The target was a YqcC-like domain-containing protein.

Target sequence: MNKSEQLRQAFENIVNEMKTCGAWDAPAPAPEAYENMGAFGMKTMALEQWLKYVFVPAVQECVDGKRPWPPTSSVGAHAIREFDGANDRAELVSRLCEFDHLFRG

Starting binder sequence: DEILELFEWLAEFLKDLLEEIEDEEVREKVKEIIEEFIKEFKKVLKKGKKKAAIKLFKKTRRSIKKIVGKDNKKILIDLNFLGMFVMGEEAQ

The two are predicted to dock like this:
């Protein structure tokens, strides 16, 4: 499987796990939450909200060929820290780390 | 060259972002900011000054936000996404 297919599959696995574990039920952030999001949205929203309403739409554009893939990714590393102790998020963290590993370190 | 690949990606991403701006006067102002940023960002990264590069990106992002306004959600999302994948947690 080539890198592009691996990236697409890893992204789909993230979305599927978000639906399975309940993170996909995250409500849309208020409009003002987007004004000063901070890293991974941590200043103004839950990580689940940032994943669904910022990360997923942005990565979807890369998957669709509308934008080039970024050279690195650290969303999995952040998720390890943010979801520490959240057992219902463990598989989501794994999928995010698998996504990160497809990028240059 | 990894640094050159990063700049090529960054320049393309930011030019795509300009196309999201419908107001021609606003677009030209943002274009000037982006062109200066790319030039200075390249210099700073070639010198290995990662923290300075992060500060430059944050300053540029604030400048663009002031010009395009808070209601351009797509731009705010794109700038946040760019920061996460290029600069990591240290950029925020």
């Amino acid at each position: 499987m080539n890198k592009s297919e691996q990236l697409r599959q890893a992204f789909e696995n993230i979305v599927n796990e978000m639906k399975t574990c309940g993170a996909w039920d995250a409500p849309a952030p208020a409009p003002e939450a987007y004004e000063n999001m901070g890293a991974f949205g941590m200043k103004t929203m839950a990580l689940e909200q940032w994943l669904k309403y910022v990360f997923v739409p942005a990565v979807q554009e890369c998957v669709d060929g509308k934008r080039p893939w970024p050279p690195t990714s650290s969303v999995g590393a952040h998720a390890i820290r943010e979801f520490d102790g959240a057992n219902d998020r463990a598989e989501l963290v794994s999928r995010l780390c698998e996504f990160d590993h497809l990028f240059r370190g | 060259d990894e640094i050159l690949e990063l700049f090529e990606w960054l320049a393309e991403f930011l030019k795509d972002l300009l196309e999201e701006i419908e107001d021609e006067e606003v677009r030209e102002k943002v274009k000037e900011i982006i062109e200066e940023f790319i030039k200075e960002f390249k210099k700073v990264l070639k010198k290995g000054k990662k923290k300075a590069a992060i500060k430059l990106f944050k300053k540029t992002r604030r400048s663009i936000k002031k010009i395009v306004g808070k209601d351009n959600k797509k731009i705010l999302i794109d700038l946040n996404f760019l920061g996460m994948f290029v600069m990591g947690e240290e950029a925020q």

Every structure and binding effect described here was predicted by computation, not measured.

## Candidate 1: position 16

If tested, p.Asp16Thr was predicted to come out far ahead of the starting binder. In helix 1, Asp16 had only grazed target Lys66 and Arg67, whereas threonine hydrogen-bonded to Arg67 and rested against it. A close fit apparently mattered more here than a complementary charge. This became the working design.

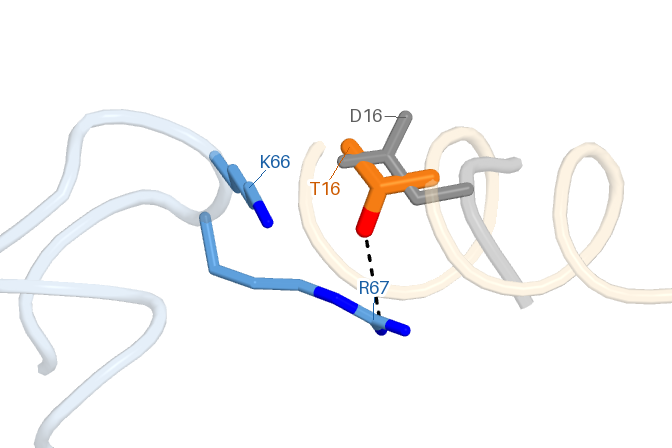
Binder p.Asp16Thr, with the old side chain in gray, the new one in orange, and target Lys66 and Arg67 in blue. Only one of the repeated predictions is pictured each time, with dashes for its possible hydrogen bonds; some don't hold up in repeat predictions, and the text doesn't count them.

## Candidate 2: positions 65 and 73

In predicted binding, p.Lys65Arg/p.Lys73Tyr was inferior to the working design. In helix 3, Arg65 turned a marginal contact with target Glu35 into a hydrogen bond to its backbone. In helix 4, position 73 moved from target Tyr34 to Pro31, while binder Lys70 lost Glu35. Those losses may have outweighed the new bond, and the pair was dropped.

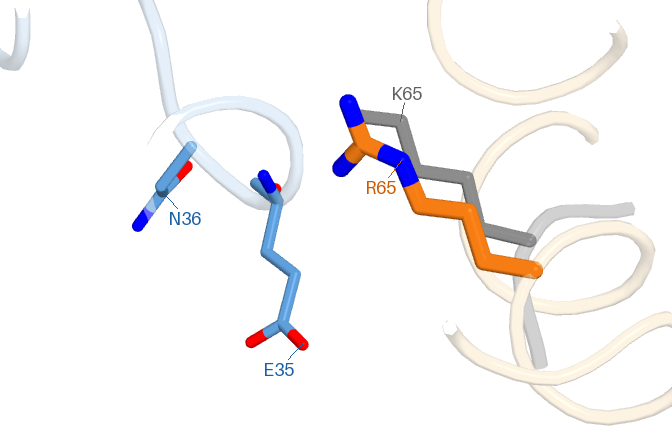
Binder p.Lys65Arg beside target Glu35 and Asn36.

## Candidate 3: position 77

For p.Ile77Ala, the computed verdict was an improved binder. This helix 4 position lay against target Tyr34 and Val54 both before and after, so the contacts did not explain the gain. A smaller side chain may have let the helix settle more comfortably. Ala77 was carried forward.

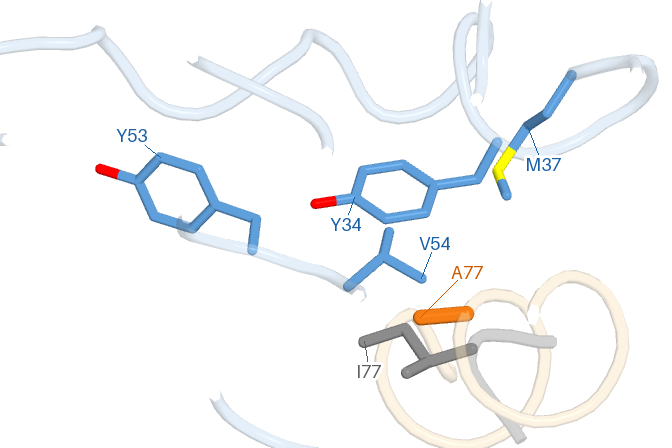
Binder p.Ile77Ala among target Tyr34, Met37, Tyr53 and Val54.

## Candidate 4: position 77

In a test, p.Ala77Met was expected to fall behind the working design. Methionine met the same target residues as alanine, Tyr34 and Val54, so its extra length brought no new partner and possibly crowded the site. Alanine stayed.

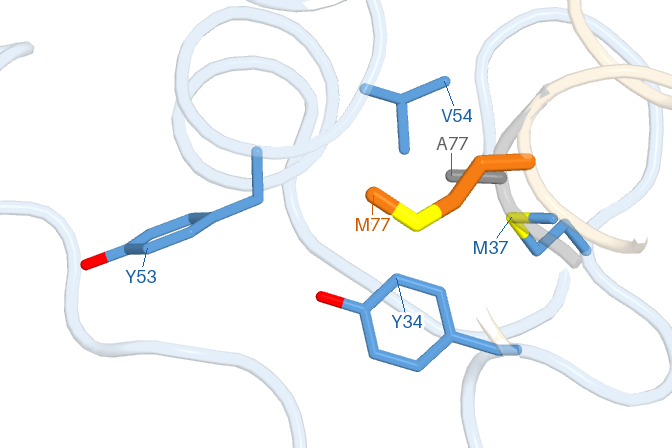
Binder p.Ala77Met among target Tyr34, Met37, Tyr53 and Val54.

## Candidate 5: positions 84 and 87

For modelled binding, p.Met84Phe/p.Met87Asp made the binder far superior to the working design. In helix 4, Phe84 kept methionine's contacts with target Phe40 and Trp50 and also reached Ser74, Val75 and His78. Asp87 met target Ala39, where Met87 had lacked a stable partner. Binder Trp9 gained a hydrogen bond to the target Trp69 backbone, while binder Glu12 and Ala77 lost target Pro68 and Val54, respectively. The phenyl ring plausibly filled an aromatic pocket better, although neither substitution was tried alone. Both were kept.

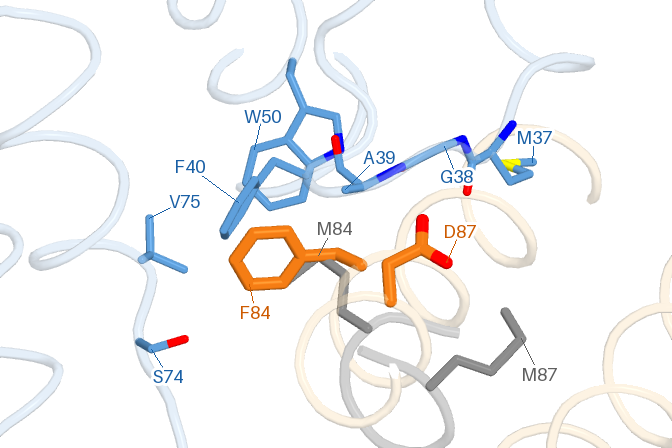
Binder p.Met84Phe/p.Met87Asp with target residues including Ala39, Phe40, Trp50, Ser74 and Val75.

## Candidate 6: positions 78 and 81

The prediction for p.Asp78Asn/p.Phe81Met was a greatly impaired binder. In helix 4, neutral Asn78 replaced a salt bridge to target Arg67 with a hydrogen bond. Phe81 had covered target Phe55, Ala58 and Val59, but methionine reached only Ala58. The binder also shifted, and its Trp9 lost the bond to target Trp69. Either the missing charge or the missing ring could have been responsible, and neither change was kept.

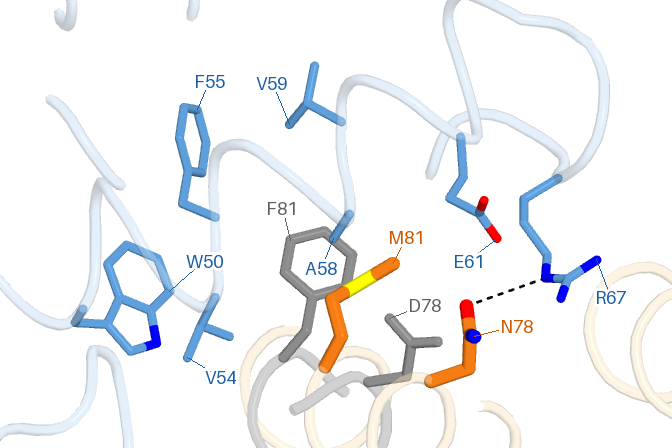
Binder p.Asp78Asn/p.Phe81Met with target residues including Phe55, Ala58, Val59, Glu61 and Arg67.

## Candidate 7: position 77

If tested, p.Ala77Leu was expected to finish far behind the working design. Alanine had sat against target Tyr34, but the leucine variant could not be placed reliably, leaving its contacts unknown. The result fitted a preference for a small side chain, and Ala77 remained.

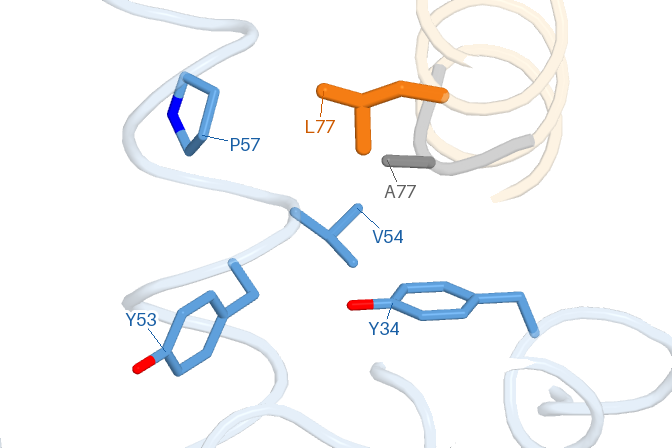
Binder p.Ala77Leu with target Tyr34, Tyr53, Val54 and Pro57.

## Candidate 8: positions 5 and 77

In computed binding, p.Glu5Asp/p.Ala77Leu was far inferior to the working design. Glu5 in helix 1 had touched target Pro71 and formed a salt bridge with Arg104, but the variant gave no dependable arrangement to compare. Leu77 alone had already caused a large setback, so this discarded pair revealed little about Asp5.

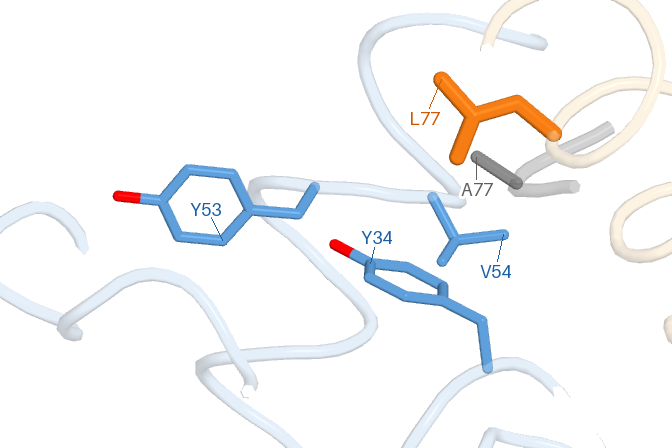
Binder p.Ala77Leu with target Tyr34, Tyr53 and Val54.

## Candidate 9: position 74

For p.Lys74Val, the modelled verdict was a severely impaired binder. Lys74 in helix 4 had formed a salt bridge with target Glu61, despite lying near the target's positive Arg67. Short, uncharged valine made no lasting contact. Several contacts appeared elsewhere and some like-charge pairings eased, but these apparently could not replace the bridge. Lysine was retained.

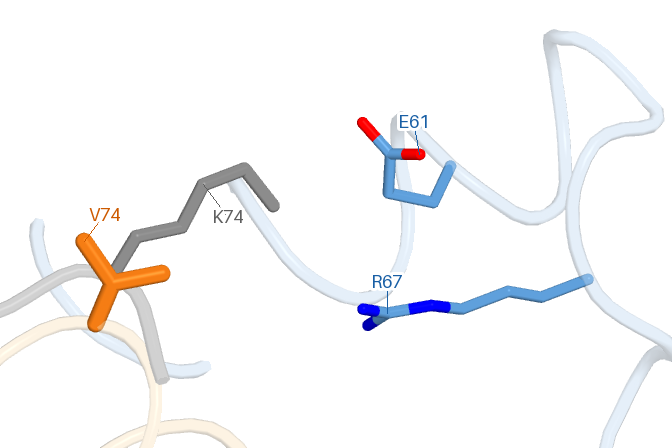
Binder p.Lys74Val near target Glu61 and Arg67.

## Candidate 10: positions 78 and 85

Predictions put p.Asp78Pro/p.Phe85Met far behind the working design. Position 78 lost its salt bridge to target Arg67, and binder Lys74 lost its bridge to target Glu61. Met85 kept phenylalanine's contact with target Pro70 and added Pro71 and Thr72. Proline lacks a backbone hydrogen-bond donor and may also have distorted helix 4, though its effect was not isolated. The pair was rejected.

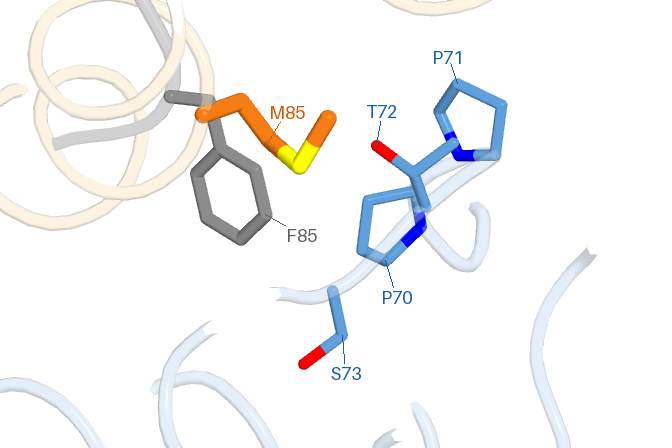
Binder p.Phe85Met along target Pro70, Pro71, Thr72 and Ser73.

## Candidate 11: positions 17 and 84

In terms of predicted binding, p.Leu17Lys/p.Phe84Trp was far inferior to the working design. Leu17 in helix 1 had only brushed target Arg67, while Phe84 had occupied the target pocket around Phe40 and Trp50. No trustworthy placement emerged for the variant. Tryptophan may have overfilled the pocket, or lysine may have disturbed the binder's fold or repelled Arg67. Neither was adopted.

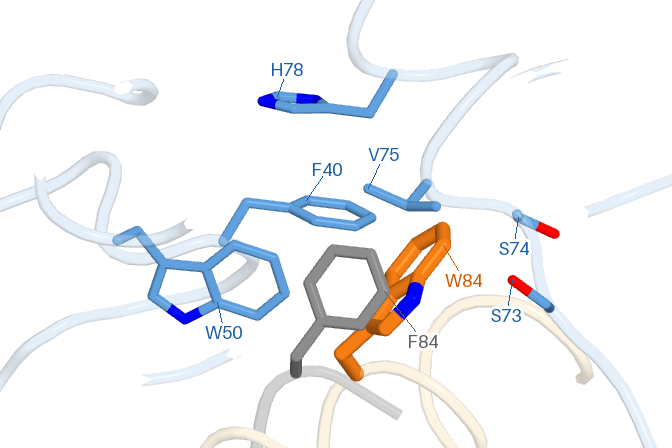
Binder p.Phe84Trp with target Phe40, Trp50, Ser73, Ser74, Val75 and His78.

## Candidate 12: positions 13 and 65

The computed verdict on p.Phe13Leu/p.Lys65Glu was an impaired binder. Leu13 in helix 1 kept the contact with target Arg67 and added Pro68, while position 65 lost its faint contact with target Glu35. Repulsion between the glutamates was one possible cause, but losing the aromatic ring could also have mattered. The working design stood.

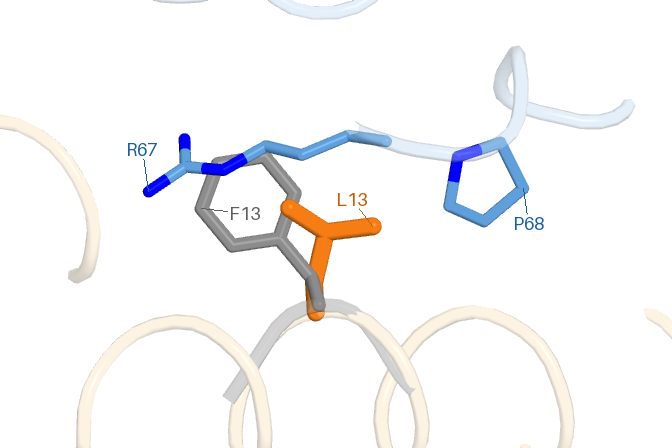
Binder p.Phe13Leu beside target Arg67 and Pro68.

## Candidate 13: position 9

If tested, p.Trp9Asp was predicted to trail the working design by a wide margin. Trp9 in helix 1 had lain along the target loop from Pro68 to Pro71, hydrogen-bonding to the backbone of Pro68 and Trp69. Aspartate merely touched Pro68, and the binder shifted. A small, charged group probably could not replace a broad ring against these prolines. Tryptophan stayed.

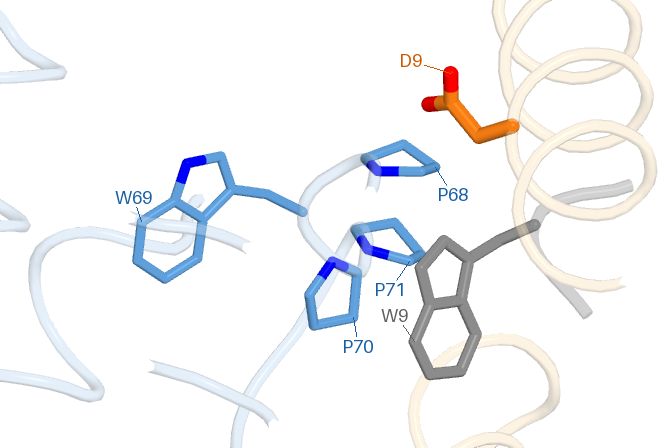
Binder p.Trp9Asp at target Pro68, Trp69, Pro70 and Pro71.

## Candidate 14: positions 9 and 65

For modelled binding, p.Trp9Ile/p.Lys65Val left the binder far inferior to the working design. Ile9 touched only target Pro68 and lost the backbone hydrogen bonds, while Val65, like lysine, just skimmed target Glu35. Together with the aspartate result, this suggested that hydrophobicity alone could not stand in for tryptophan, although Val65 may have contributed. Both substitutions were dropped.

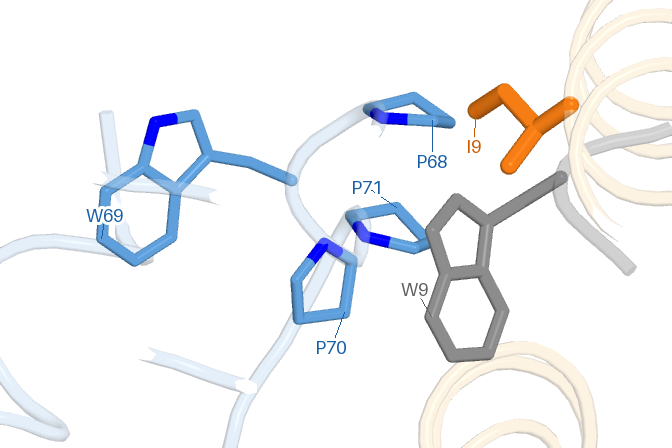
Binder p.Trp9Ile at target Pro68, Trp69, Pro70 and Pro71.

## Candidate 15: position 13

For p.Phe13Met, the predicted verdict was a roughly equivalent binder. Methionine kept target Arg67 and added Pro68, while binder Glu20 lost its salt bridge to Arg67. These changes may have offset each other, and a ring seemed dispensable here. With no clear gain, Phe13 remained.

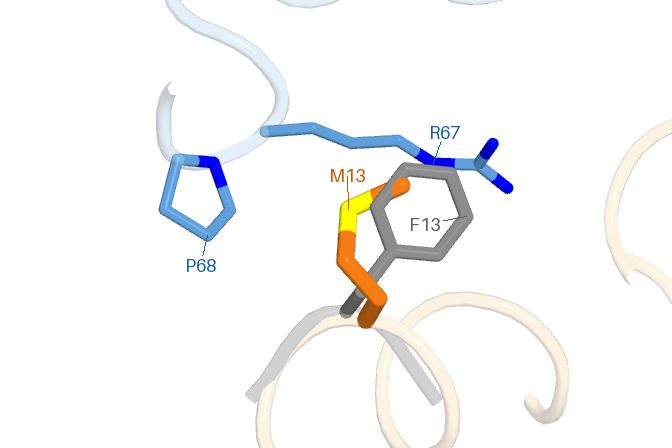
Binder p.Phe13Met beside target Arg67 and Pro68.

## Candidate 16: positions 5 and 12

In a test, p.Glu5Thr/p.Glu12Asp was expected to come out about level with the working design. In helix 1, Thr5 kept target Pro71 but gave up the salt bridge to Arg104, and position 12 stayed at the fringe of target Pro68. That bridge therefore appeared to contribute little. The pair was not carried forward.

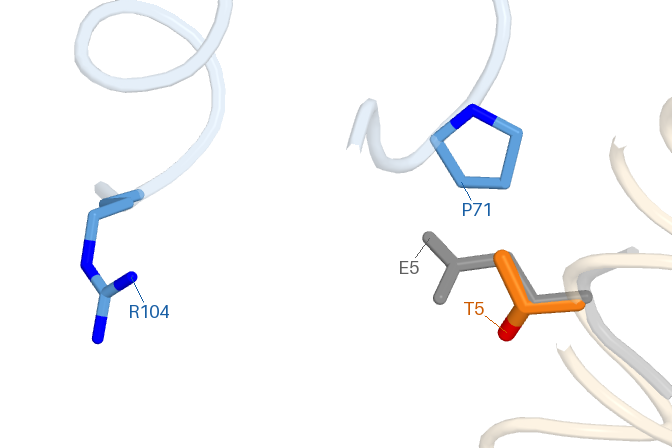
Binder p.Glu5Thr near target Pro71 and Arg104.

## Candidate 17: positions 80 and 88

In predicted binding, p.Asn80Ser/p.Gly88Ala made the binder superior to the working design. In helix 4, Ser80 preserved asparagine's hydrogen bond to target Trp50 and added contacts with Met37 and Val54, although binder Arg61 lost Met37. Ala88 lightly touched target Phe40 and Ser74, where glycine had no consistent partner. Serine may have fitted more snugly and alanine may have steadied the helix, but their effects were not separated. Both were kept.

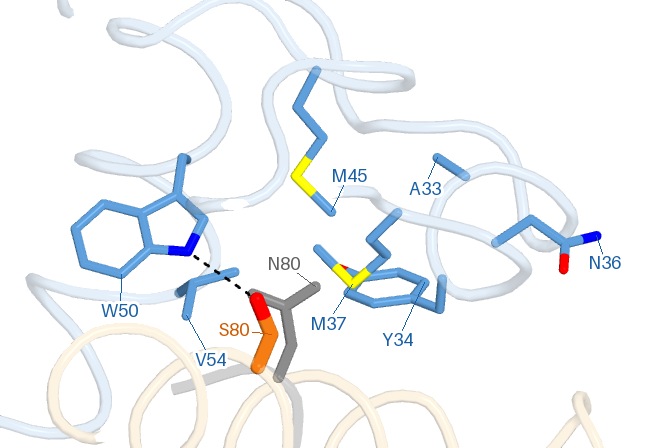
Binder p.Asn80Ser with target residues including Tyr34, Met37, Trp50 and Val54.

## The final design and what the predictions favored

Candidate 17 was the best overall, carrying p.Asp16Thr/p.Ile77Ala/p.Asn80Ser/p.Met84Phe/p.Met87Asp/p.Gly88Ala. It was predicted to bind far better than the starting binder, with a confidently modelled interface.

Final binder sequence: DEILELFEWLAEFLKTLLEEIEDEEVREKVKEIIEEFIKEFKKVLKKGKKKAAIKLFKKTRRSIKKIVGKDNKKILADLSFLGFFVDAEEAQ

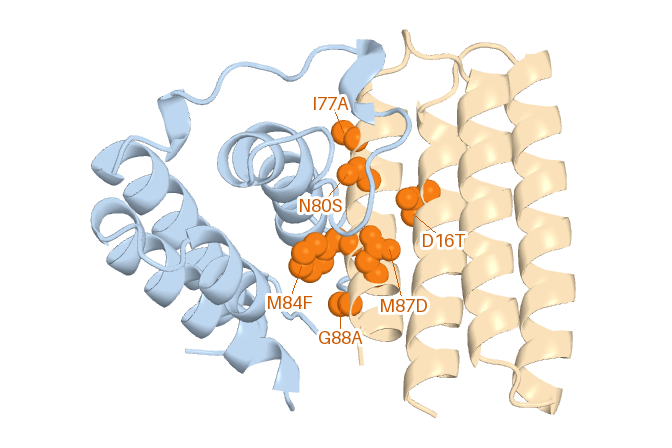
The final complex, with the target in pale blue, the binder in pale orange, and side chains that differ from the start as orange spheres.

The predictions favored an interface carried by binder helices 1 and 4 and anchored by aromatic side chains: Trp9 on the target's Pro68 to Pro71 loop, Phe81 on target Phe55, Ala58 and Val59, and Phe84 in the pocket by target Phe40 and Trp50. The evidence was firmest for Trp9, since the phenylalanines were only changed alongside other positions. Near target Tyr34, Met37 and Val54, small residues did best, with alanine at binder position 77 and a hydrogen-bonding serine at 80. Ser80 was favored together with Ala88, as Phe84 was with Asp87.

On the polar side, the predictions favored a positive Lys74 facing target Glu61, with a hydrogen-bonding Thr16 and probably a negative Asp78 engaging target Arg67. Binder positions 5, 12 and 13 tolerated some variation. The predictions argued against larger side chains at 77, trading Trp9 for a smaller residue, and removing the charge at 74. Less certainly, because the substitutions came in pairs, they also disfavored asparagine or proline at 78, methionine at 81 and tryptophan at 84.